User: Which surface of the plant 18 kDa Sin3-associated polypeptide does this nanobody cover?

Target: MAEGQRRPGRQMPPPGRGPPPPPPAKPAAPRLEPVDREKTCPLLLRVFTKVGGHHSDEDFAVRGKEPKDEVQIYTWMDATLRELTDLVKEVAPEARRRDAILSFAFVYPDKRGRFVVREVGRTFSYPNGRRPDSGSKALGDLSFQIGDYLDVAILTQ

Starting nanobody: EVQLVESGGGLVQPGGSLRLSCAASGFTIRNALMAWFRQAPGKEREGVSGIFSLAGETYYADSVKGRFTISSDNAKNTVYLQMNSLRPEDTAVYYCARSSRILPGYIRERLFDYWGKGTLVTVSS

Co-folded model of the target and the binder:
């Protein structure tokens, strides 16, 4: 499974994604092709949750020592943060509070090969139409790449 | 169009066995979380067993562990439920269901979006 790593020379960082989150796509949101979920193999999304804030970069620094509060979700690139919010609420009671806000971050290696936690959006656990959230944004809209982890901060006041 | 067609229900004596089948069309079962639910008269519909073939994972309600076995034949796009050591309390309409919201190990009715019409299993002396 991990047979695909090329051996760069010594001292080279592991291959990683370097670009920052895409710029706001307000006028020209990339046209995410609709996924034919009936014919497309779902991807594994490793989801880590934490009440009160995101896990730190250091929490992901060592492969195999990721945080213990992992939930596995299989989904597609067109999954929105609203859909993911609803799934997190199935497994994390704290996310079902009426005042809960879920902050979504991608976890991936930067250009230096260090894992980083980068927020990409927030949703209200119970949205209302007066205040927008990131719920309509899909993983593909947010430049998710297969192999990224999802860190979800459950913010409650 | 997604369709799920259950078969194999019937009348059986306590201690007997039945094998339920769920023929699926309109999607590939390998890529979906498939499950059996059942509803006894006067009761809420409950999850019985689930299979996520892509990950090779199966799930069972405590009440059926050791007696029921879920399996799939991906070439036939069909899910099976082998029910052994049947008891009167297993009497129910059994439904095949598919989830497009895949949380492995969470066989909860609201996560399932397509349902068959059900097949009746009656266990009585």
């Amino acid at each position: 499974m991990a047979e695909g790593q090329r051996r760069p020379g010594r001292q080279m960082p592991p291959p990683g994604r370097g670009p920052p989150p895409p710029p706001p796509a307000k006028p020209a949101a990339p046209r995410l092709e609709p996924v034919d979920r009936e014919k497309t193999c779902p991807l594994l999304l490793r989801v880590f949750t934490k009440v009160g804030g995101h896990h730190s970069d250091e929490d992901f620094a060592v492969r195999g020592k990721e945080p213990k509060d992992e939930v596995q979700i299989y989904t597609w690139m067109d999954a929105t943060l609203r859909e993911l919010t609803d799934l997190v609420k199935e497994v994390a009671p704290e996310a079902r509070r009426r005042d809960a806000i879920l902050s979504f971050a991608f976890v991936y290696p930067d250009k230096r090969g260090r894992f980083v936690v980068r927020e990409v959006g927030r949703t209200f656990s119970y949205p209302n139409g007066r205040r927008p959230d990131s719920g309509s944004k899909a993983l593909g809209d947010l430049s998710f790449q297969i192999g990224d982890y999802l860190d979800v901060a459950i913010l409650t006041q | 169009e997604v369709q799920l067609v259950e078969s194999g229900g019937g009348l059986v004596q306590p201690g007997g066995s039945l094998r339920l089948s769920c023929a699926a069309s309109g999607f590939t079962i390998r890529n979906a979380l498939m499950a059996w639910f059942r509803q006894a008269p006067g009761k809420e519909r409950e999850g019985v067993s689930g299979i996520f073939s892509l990950a090779g994972e199966t799930y069972y309600a405590d009440s059926v562990k050791g007696r029921f076995t879920i399996s799939s034949d991906n070439a036939k796009n069909t899910v099976y439920l082998q029910m052994n050591s049947l008891r009167p309390e297993d009497t129910a309409v059994y439904y095949c269901a598919r989830s497009s919201r895949i949380l492995p190990g969470y066989i909860r009715e609201r996560l399932f979006d397509y349902w068959g019409k059900g097949t009746l299993v009656t266990v009585s002396s």

Model: It covers the target's loop around Glu38 and Pro42, the strand carrying Ile73 and Tyr74, and the helix face bearing Leu87, Glu90 and Val91. All structures and binding outcomes here are computer predictions, not measurements. Numbering is sequential along each chain, rather than by an antibody scheme.

The binder's CDR1 meets the loop, CDR2 lies between loop and strand, and CDR3 reaches all three regions. Each design is compared with the template, the best design so far.

User: What does F27Y+T28I+R110S do to the starting template?

Model: Predicted affinity decreases. In CDR3, Ser110 gives up the arginine's salt bridge to target Glu90, and binder Leu103 also slips off that glutamate. In CDR1, Tyr27 and Ile28 meet target Glu38 much as their predecessors do, so the weakened helix contact is the likelier cause.

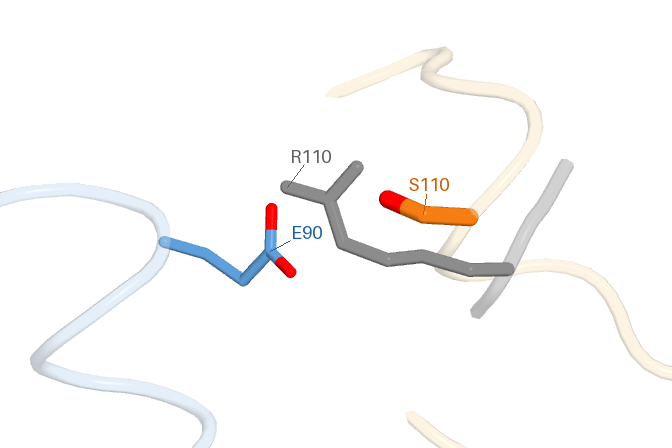
R110S beside target Glu90, with the old side chain gray, the new one orange and target residues blue. Each close-up shows one of several predicted models, with close polar atoms joined by dashes; the discussion ignores those that don't recur across predictions.

User: And F27I+F52W+L111I?

Model: This design comes out far behind in the prediction, with no reliable placement on the target. The original side chains rest against target Glu38, Tyr74 and Glu90, respectively. All the replacements are hydrophobic, so shape may be the problem, but no single substitution can be blamed.

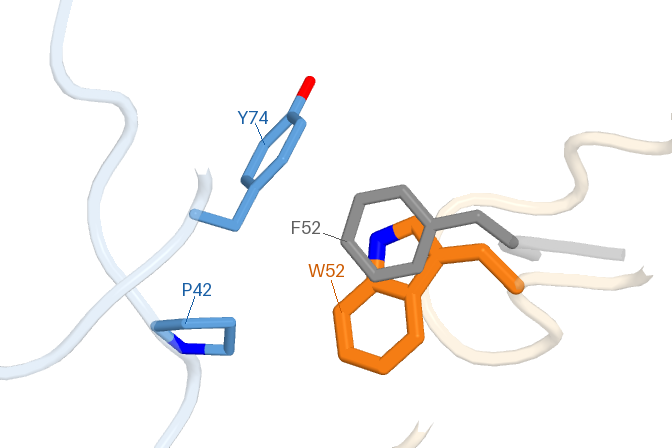
F52W with target Pro42 and Tyr74.

User: How does L54H+S100A+L103V fare?

Model: It falls behind in the prediction. Binder Leu103 spans the target's strand and helix; the shorter valine keeps Ile73 and Leu87 but loses Glu90 and Val91. In CDR2, His54 loses target Tyr74, while binder position 100 stays marginal. Thinner hydrophobic packing plausibly explains the result.

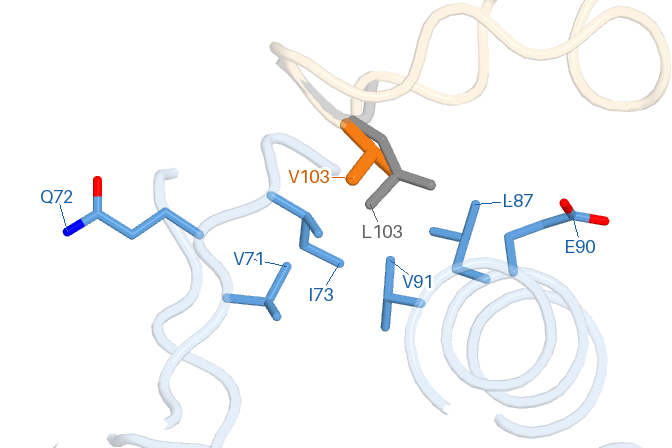
L103V among target Ile73, Leu87, Glu90 and Val91.

User: What about G26H+F52N+L103W?

Model: Predicted affinity decreases sharply, and no dependable complex emerges. Binder Gly26 only grazes target Glu38, making the other substitutions stronger suspects: Asn52 removes an aromatic partner of target Tyr74, and tryptophan may be too large for the space Leu103 fills.

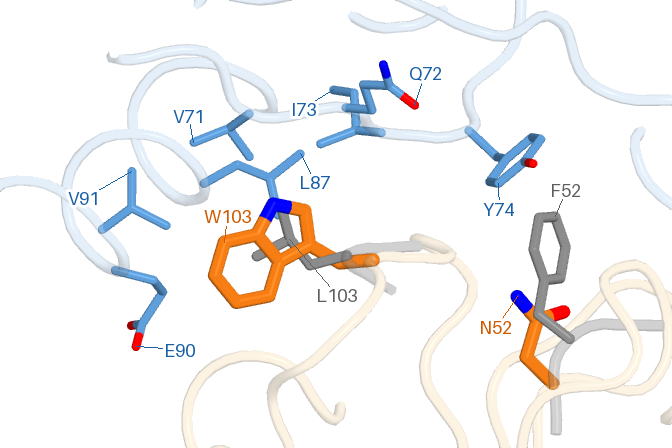
L103W and F52N with target Ile73, Tyr74, Leu87 and Val91.

User: What happens with N31Y+I102V+Y106R?

Model: The prediction puts it far behind. In CDR1, Tyr31 extends the asparagine's contact with target Pro42 across Lys39, Thr40 and Cys41. Binder Val102 retains the backbone hydrogen bond to target Tyr74, and Arg106 still lies against target Val91. These contacts do not explain the drop.

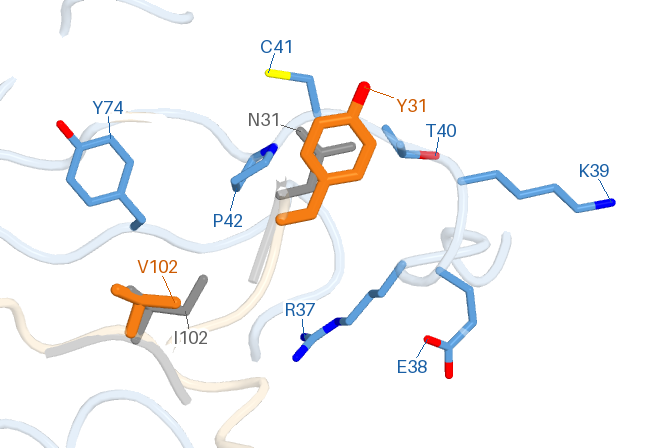
N31Y and I102V with target Lys39 through Pro42 and Tyr74.

User: And N31Y+S100W+I102V?

Model: Predicted affinity decreases, though less steeply. Binder Tyr31 and Val102 behave as before, and Trp100 presses against target Arg37, Glu38 and Trp76, where serine makes little contact. Broader contact is evidently not enough. The smaller Val102 might be a cost in both designs, but neither isolates it.

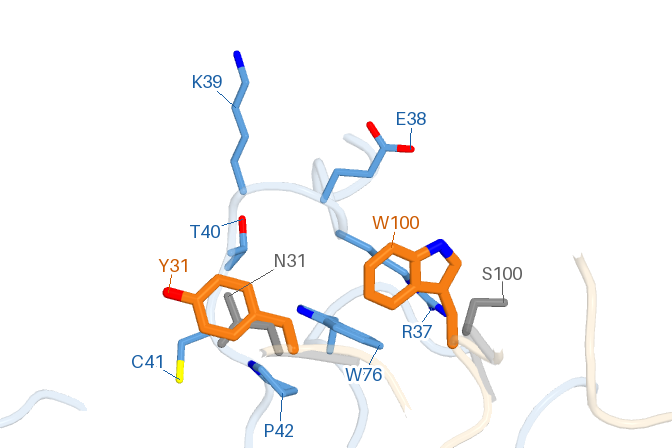
N31Y and S100W with target Arg37 through Pro42 and Trp76.

User: What does L54Y+R98Y+I102S give?

Model: A large decrease in predicted affinity, without a trustworthy pose. Tyrosine cannot reproduce binder Arg98's salt bridge to target Glu38. Ser102 offers target Tyr74 little hydrophobic surface, and Tyr54 adds bulk near target Cys41 and Pro42. Any of these could contribute.

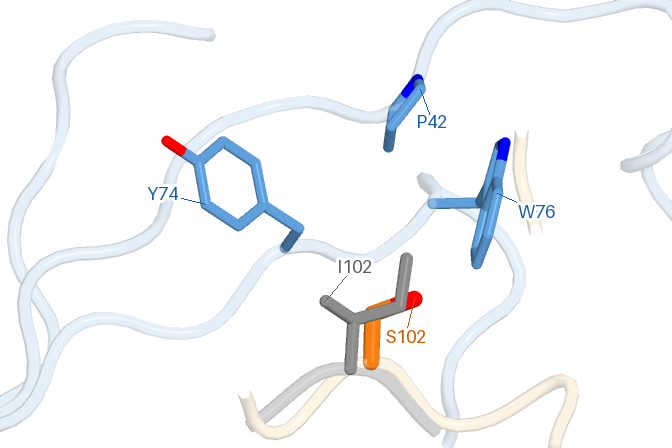
I102S with target Pro42, Tyr74 and Trp76.

User: How about N31Y+S100D+Y106H?

Model: This design comes out ahead in the prediction and becomes the template, carrying all three substitutions forward. Unlike serine, Asp100 settles against target Arg37 and Trp76 and forms a salt bridge with the arginine. Neighboring binder Arg101 gains a salt bridge to target Glu83, although it also approaches the like-charged Arg37.

Binder Tyr31 again covers target Lys39 through Pro42, and His106 keeps the contact with target Val91. Since Tyr31 also appears in designs that fall behind, the changes around position 100 are an attractive explanation, though an unproven one.

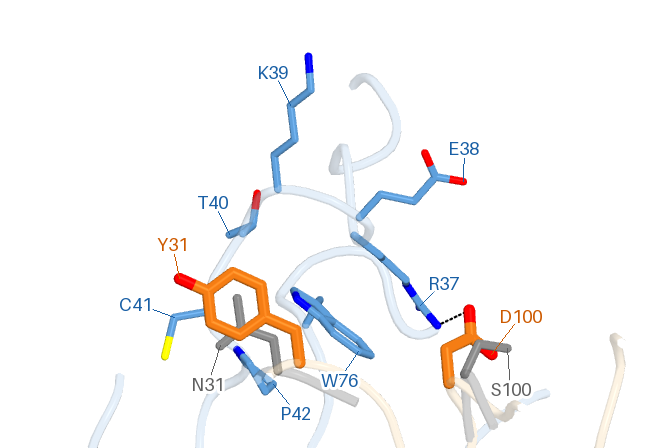
N31Y and S100D with target Arg37 through Pro42 and Trp76.

User: What follows from L54I+D100G+R108L?

Model: Predicted affinity decreases greatly from the new template. Gly100 loses the salt bridge to target Arg37, Leu108 loses the one to target Glu90, and binder Arg101 parts from target Glu83. Ile54 keeps target Cys41 but drops Pro42. Lost charge pairing and lost packing probably add up.

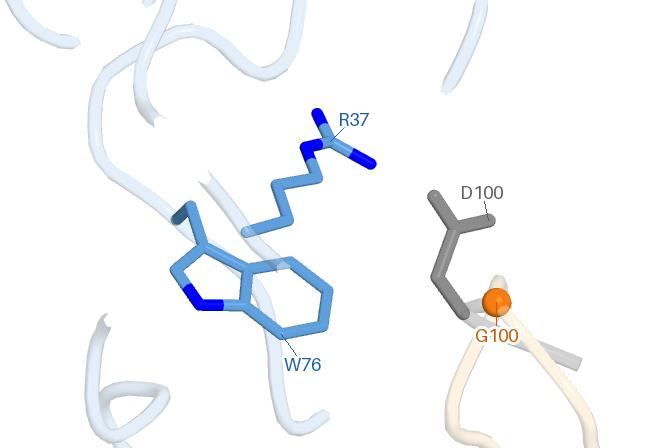
D100G with target Arg37 and Trp76.

User: And Y31D+L103T+L111I?

Model: It lands far behind in the prediction, and its position on the target is unresolved. Asp31 removes the ring lying along the target loop, Thr103 is small and polar for the site between target Ile73 and Leu87, and Ile111 reshapes a contact with target Glu90. Reduced nonpolar contact is a reasonable guess.

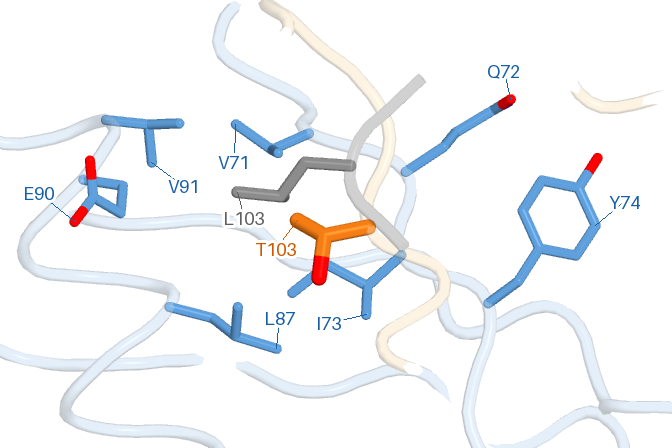
L103T, overlaid on the template's pose, with target Ile73, Leu87, Glu90 and Val91.

User: Where does G26R+E57Y+I102L land?

Model: Far behind in the prediction. Leu102 preserves the backbone bond to target Tyr74 and even adds target Pro42, but binder Asp100 loses its hold on target Arg37. Arg26 stays peripheral, and Tyr57 loses the glutamate's faint touch on the target. Isoleucine's branching may help set CDR3's shape, though the other substitutions cloud that inference.

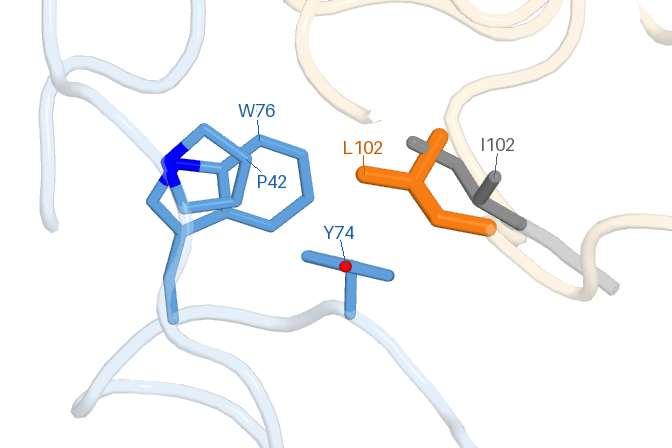
I102L with target Pro42, Tyr74 and Trp76.

User: What about Y31I+E57L+R110F?

Model: There is a large decrease in predicted affinity. Ile31 covers the same target loop residues as tyrosine, and Leu57 makes no lasting contact. Phe110 leans on target Glu90 but cannot pair with its charge, and binder Arg101's salt bridge to target Glu83 disappears. As with R110S, this suggests that Glu90 favors a positive partner here.

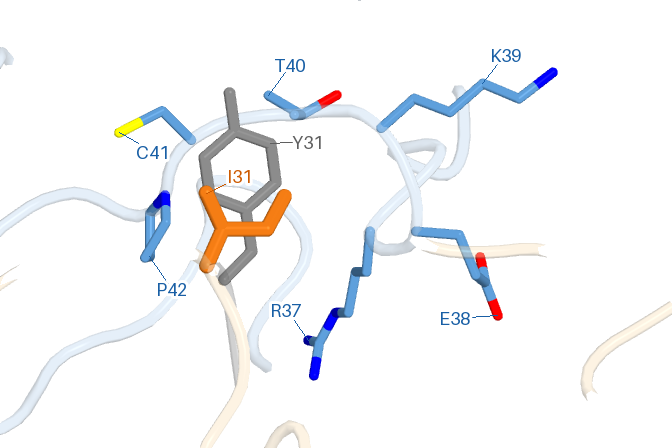
Y31I along target Arg37 through Pro42.

User: How does F52I+L103R+H106R do?

Model: It comes out far behind in the prediction, with no credible docking. Arg103 would bring charge between hydrophobic target Ile73 and Leu87, a likely penalty. Arg106 adds another charge near target Val91, and Ile52 replaces the ring adjoining target Pro42 and Tyr74.

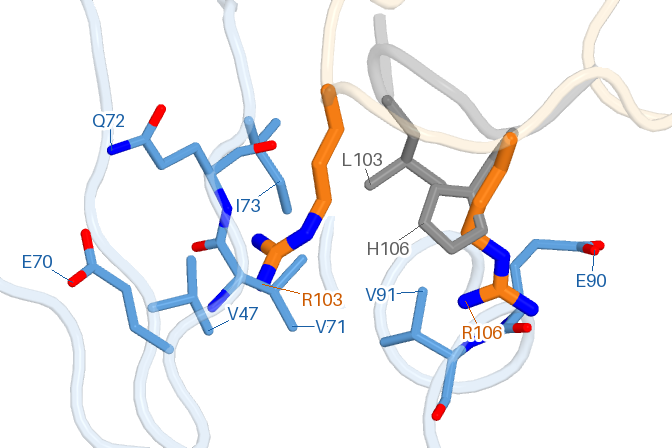
L103R and H106R, overlaid on the template's pose, with target Val71, Ile73, Glu90 and Val91.

User: And G26K+F52R+L111W?

Model: Predicted affinity decreases steeply, and the binding geometry is uncertain. Arg52 puts charge where phenylalanine meets the rings of target Pro42 and Tyr74, while Trp111 could crowd the target helix at Glu90. Lys26, at the rim, seems less likely to matter.

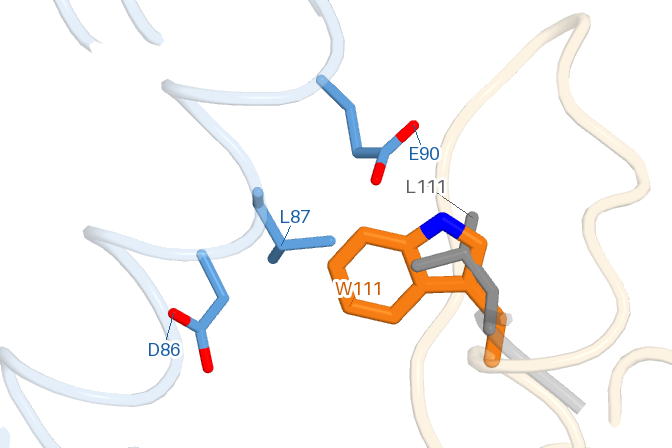
L111W with target Asp86, Leu87 and Glu90.

User: What comes of L54W+I102S+R110I?

Model: The design trails far behind in the prediction and finds no convincing pose. Ser102 strips away hydrophobic bulk facing target Tyr74 and Trp76, Ile110 removes a charged partner of target Glu90, and Trp54 may overfill the space by target Cys41 and Pro42. Their effects cannot be separated.

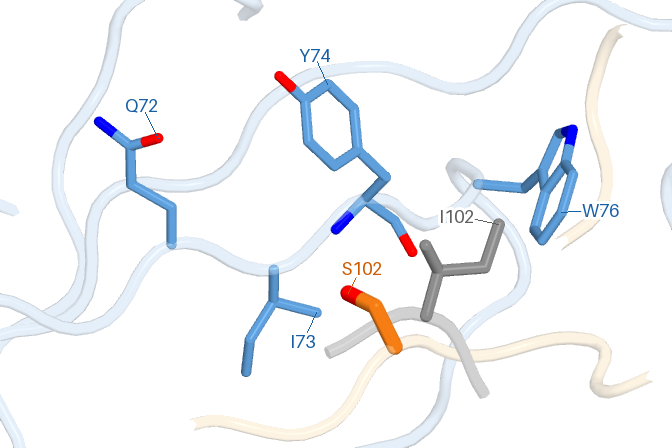
I102S, overlaid on the template's pose, with target Gln72, Ile73, Tyr74 and Trp76.

User: What about Y31P+D100S+L111K?

Model: Predicted affinity decreases by a wide margin, leaving no reliable structure to inspect. Pro31 removes the aromatic cover of the target loop and may distort CDR1. Ser100 restores a residue that scarcely reaches target Arg37 and Trp76. Lys111 could in principle pair with target Glu90, but it does not rescue this combination.

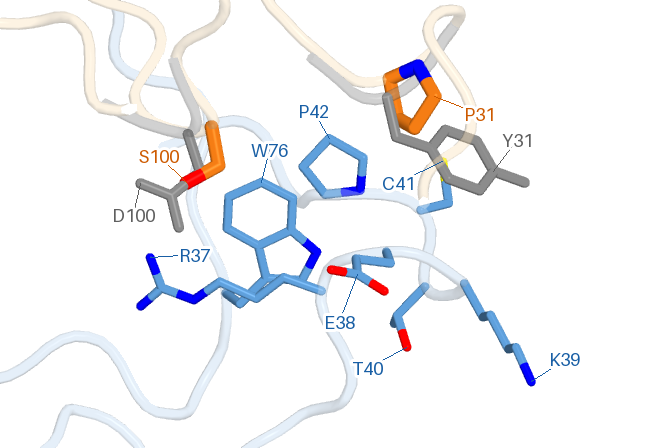
Y31P and D100S, overlaid on the template's pose, with target Arg37 through Pro42 and Trp76.

User: And F52L+D100L+H106L?

Model: Predicted affinity increases, making this design the template. Leu100 gives up the salt bridge yet stays against target Arg37 and Trp76, suggesting that the arginine's aliphatic stem and the indole ring also suit a medium-sized nonpolar partner.

Leu52 keeps target Tyr74 but releases Pro42, and Leu106 only brushes the target helix. Elsewhere, binder Leu54 regains target Tyr74 and Pro104 gains target Gln72, while binder Arg101 and Ile102 lose target Leu87 and Trp76, respectively. A closer fit along the strand may outweigh those losses, but the credit belongs to the combination.

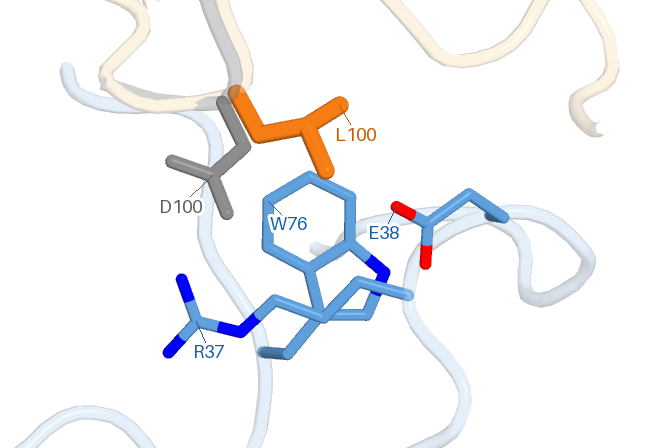
D100L with target Arg37, Glu38 and Trp76.

User: Which design is best overall?

Model: This latest template, which comes out far ahead of the start in the prediction. It carries N31Y+F52L+S100L+Y106L, and its modelled interface is confident.

Final nanobody: EVQLVESGGGLVQPGGSLRLSCAASGFTIRYALMAWFRQAPGKEREGVSGILSLAGETYYADSVKGRFTISSDNAKNTVYLQMNSLRPEDTAVYYCARSLRILPGLIRERLFDYWGKGTLVTVSS

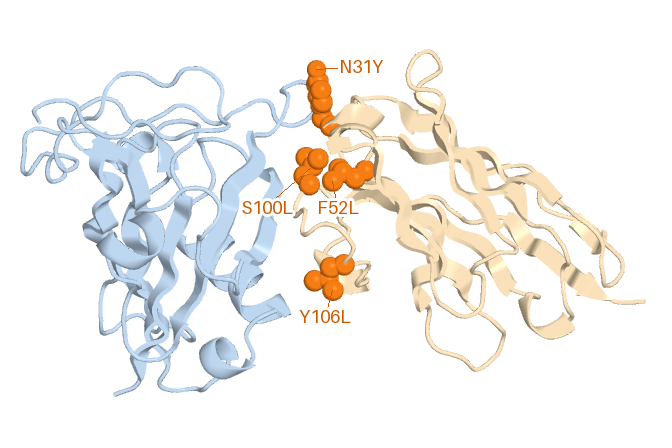
The whole final complex, target pale blue and binder pale orange, with side chains that differ from the start as orange spheres.

User: What does this target want from a binder?

Model: The predictions favor a hydrophobic center flanked by salt bridges, although grouped substitutions make each preference an inference. At the center, binder Ile102 lies against target Tyr74 and hydrogen-bonds to its backbone, while Leu103 fits between target Ile73 and Leu87. Binder Leu52, Leu54 and Pro104 complete the nonpolar surroundings of that tyrosine.

On the target's loop side, they favor tyrosine at binder position 31 along Lys39 through Pro42, and leucine or aspartate at binder position 100 against Arg37 and Trp76. The target's glutamates take arginines with nonpolar support: binder Arg98 and Phe27 at Glu38, and binder Arg108, Arg110 and Leu111 at Glu90.

The predictions disfavor designs that remove those arginines, replace Ile102 or Leu103 even conservatively, or put polar, charged or very bulky side chains at binder positions 52 and 54.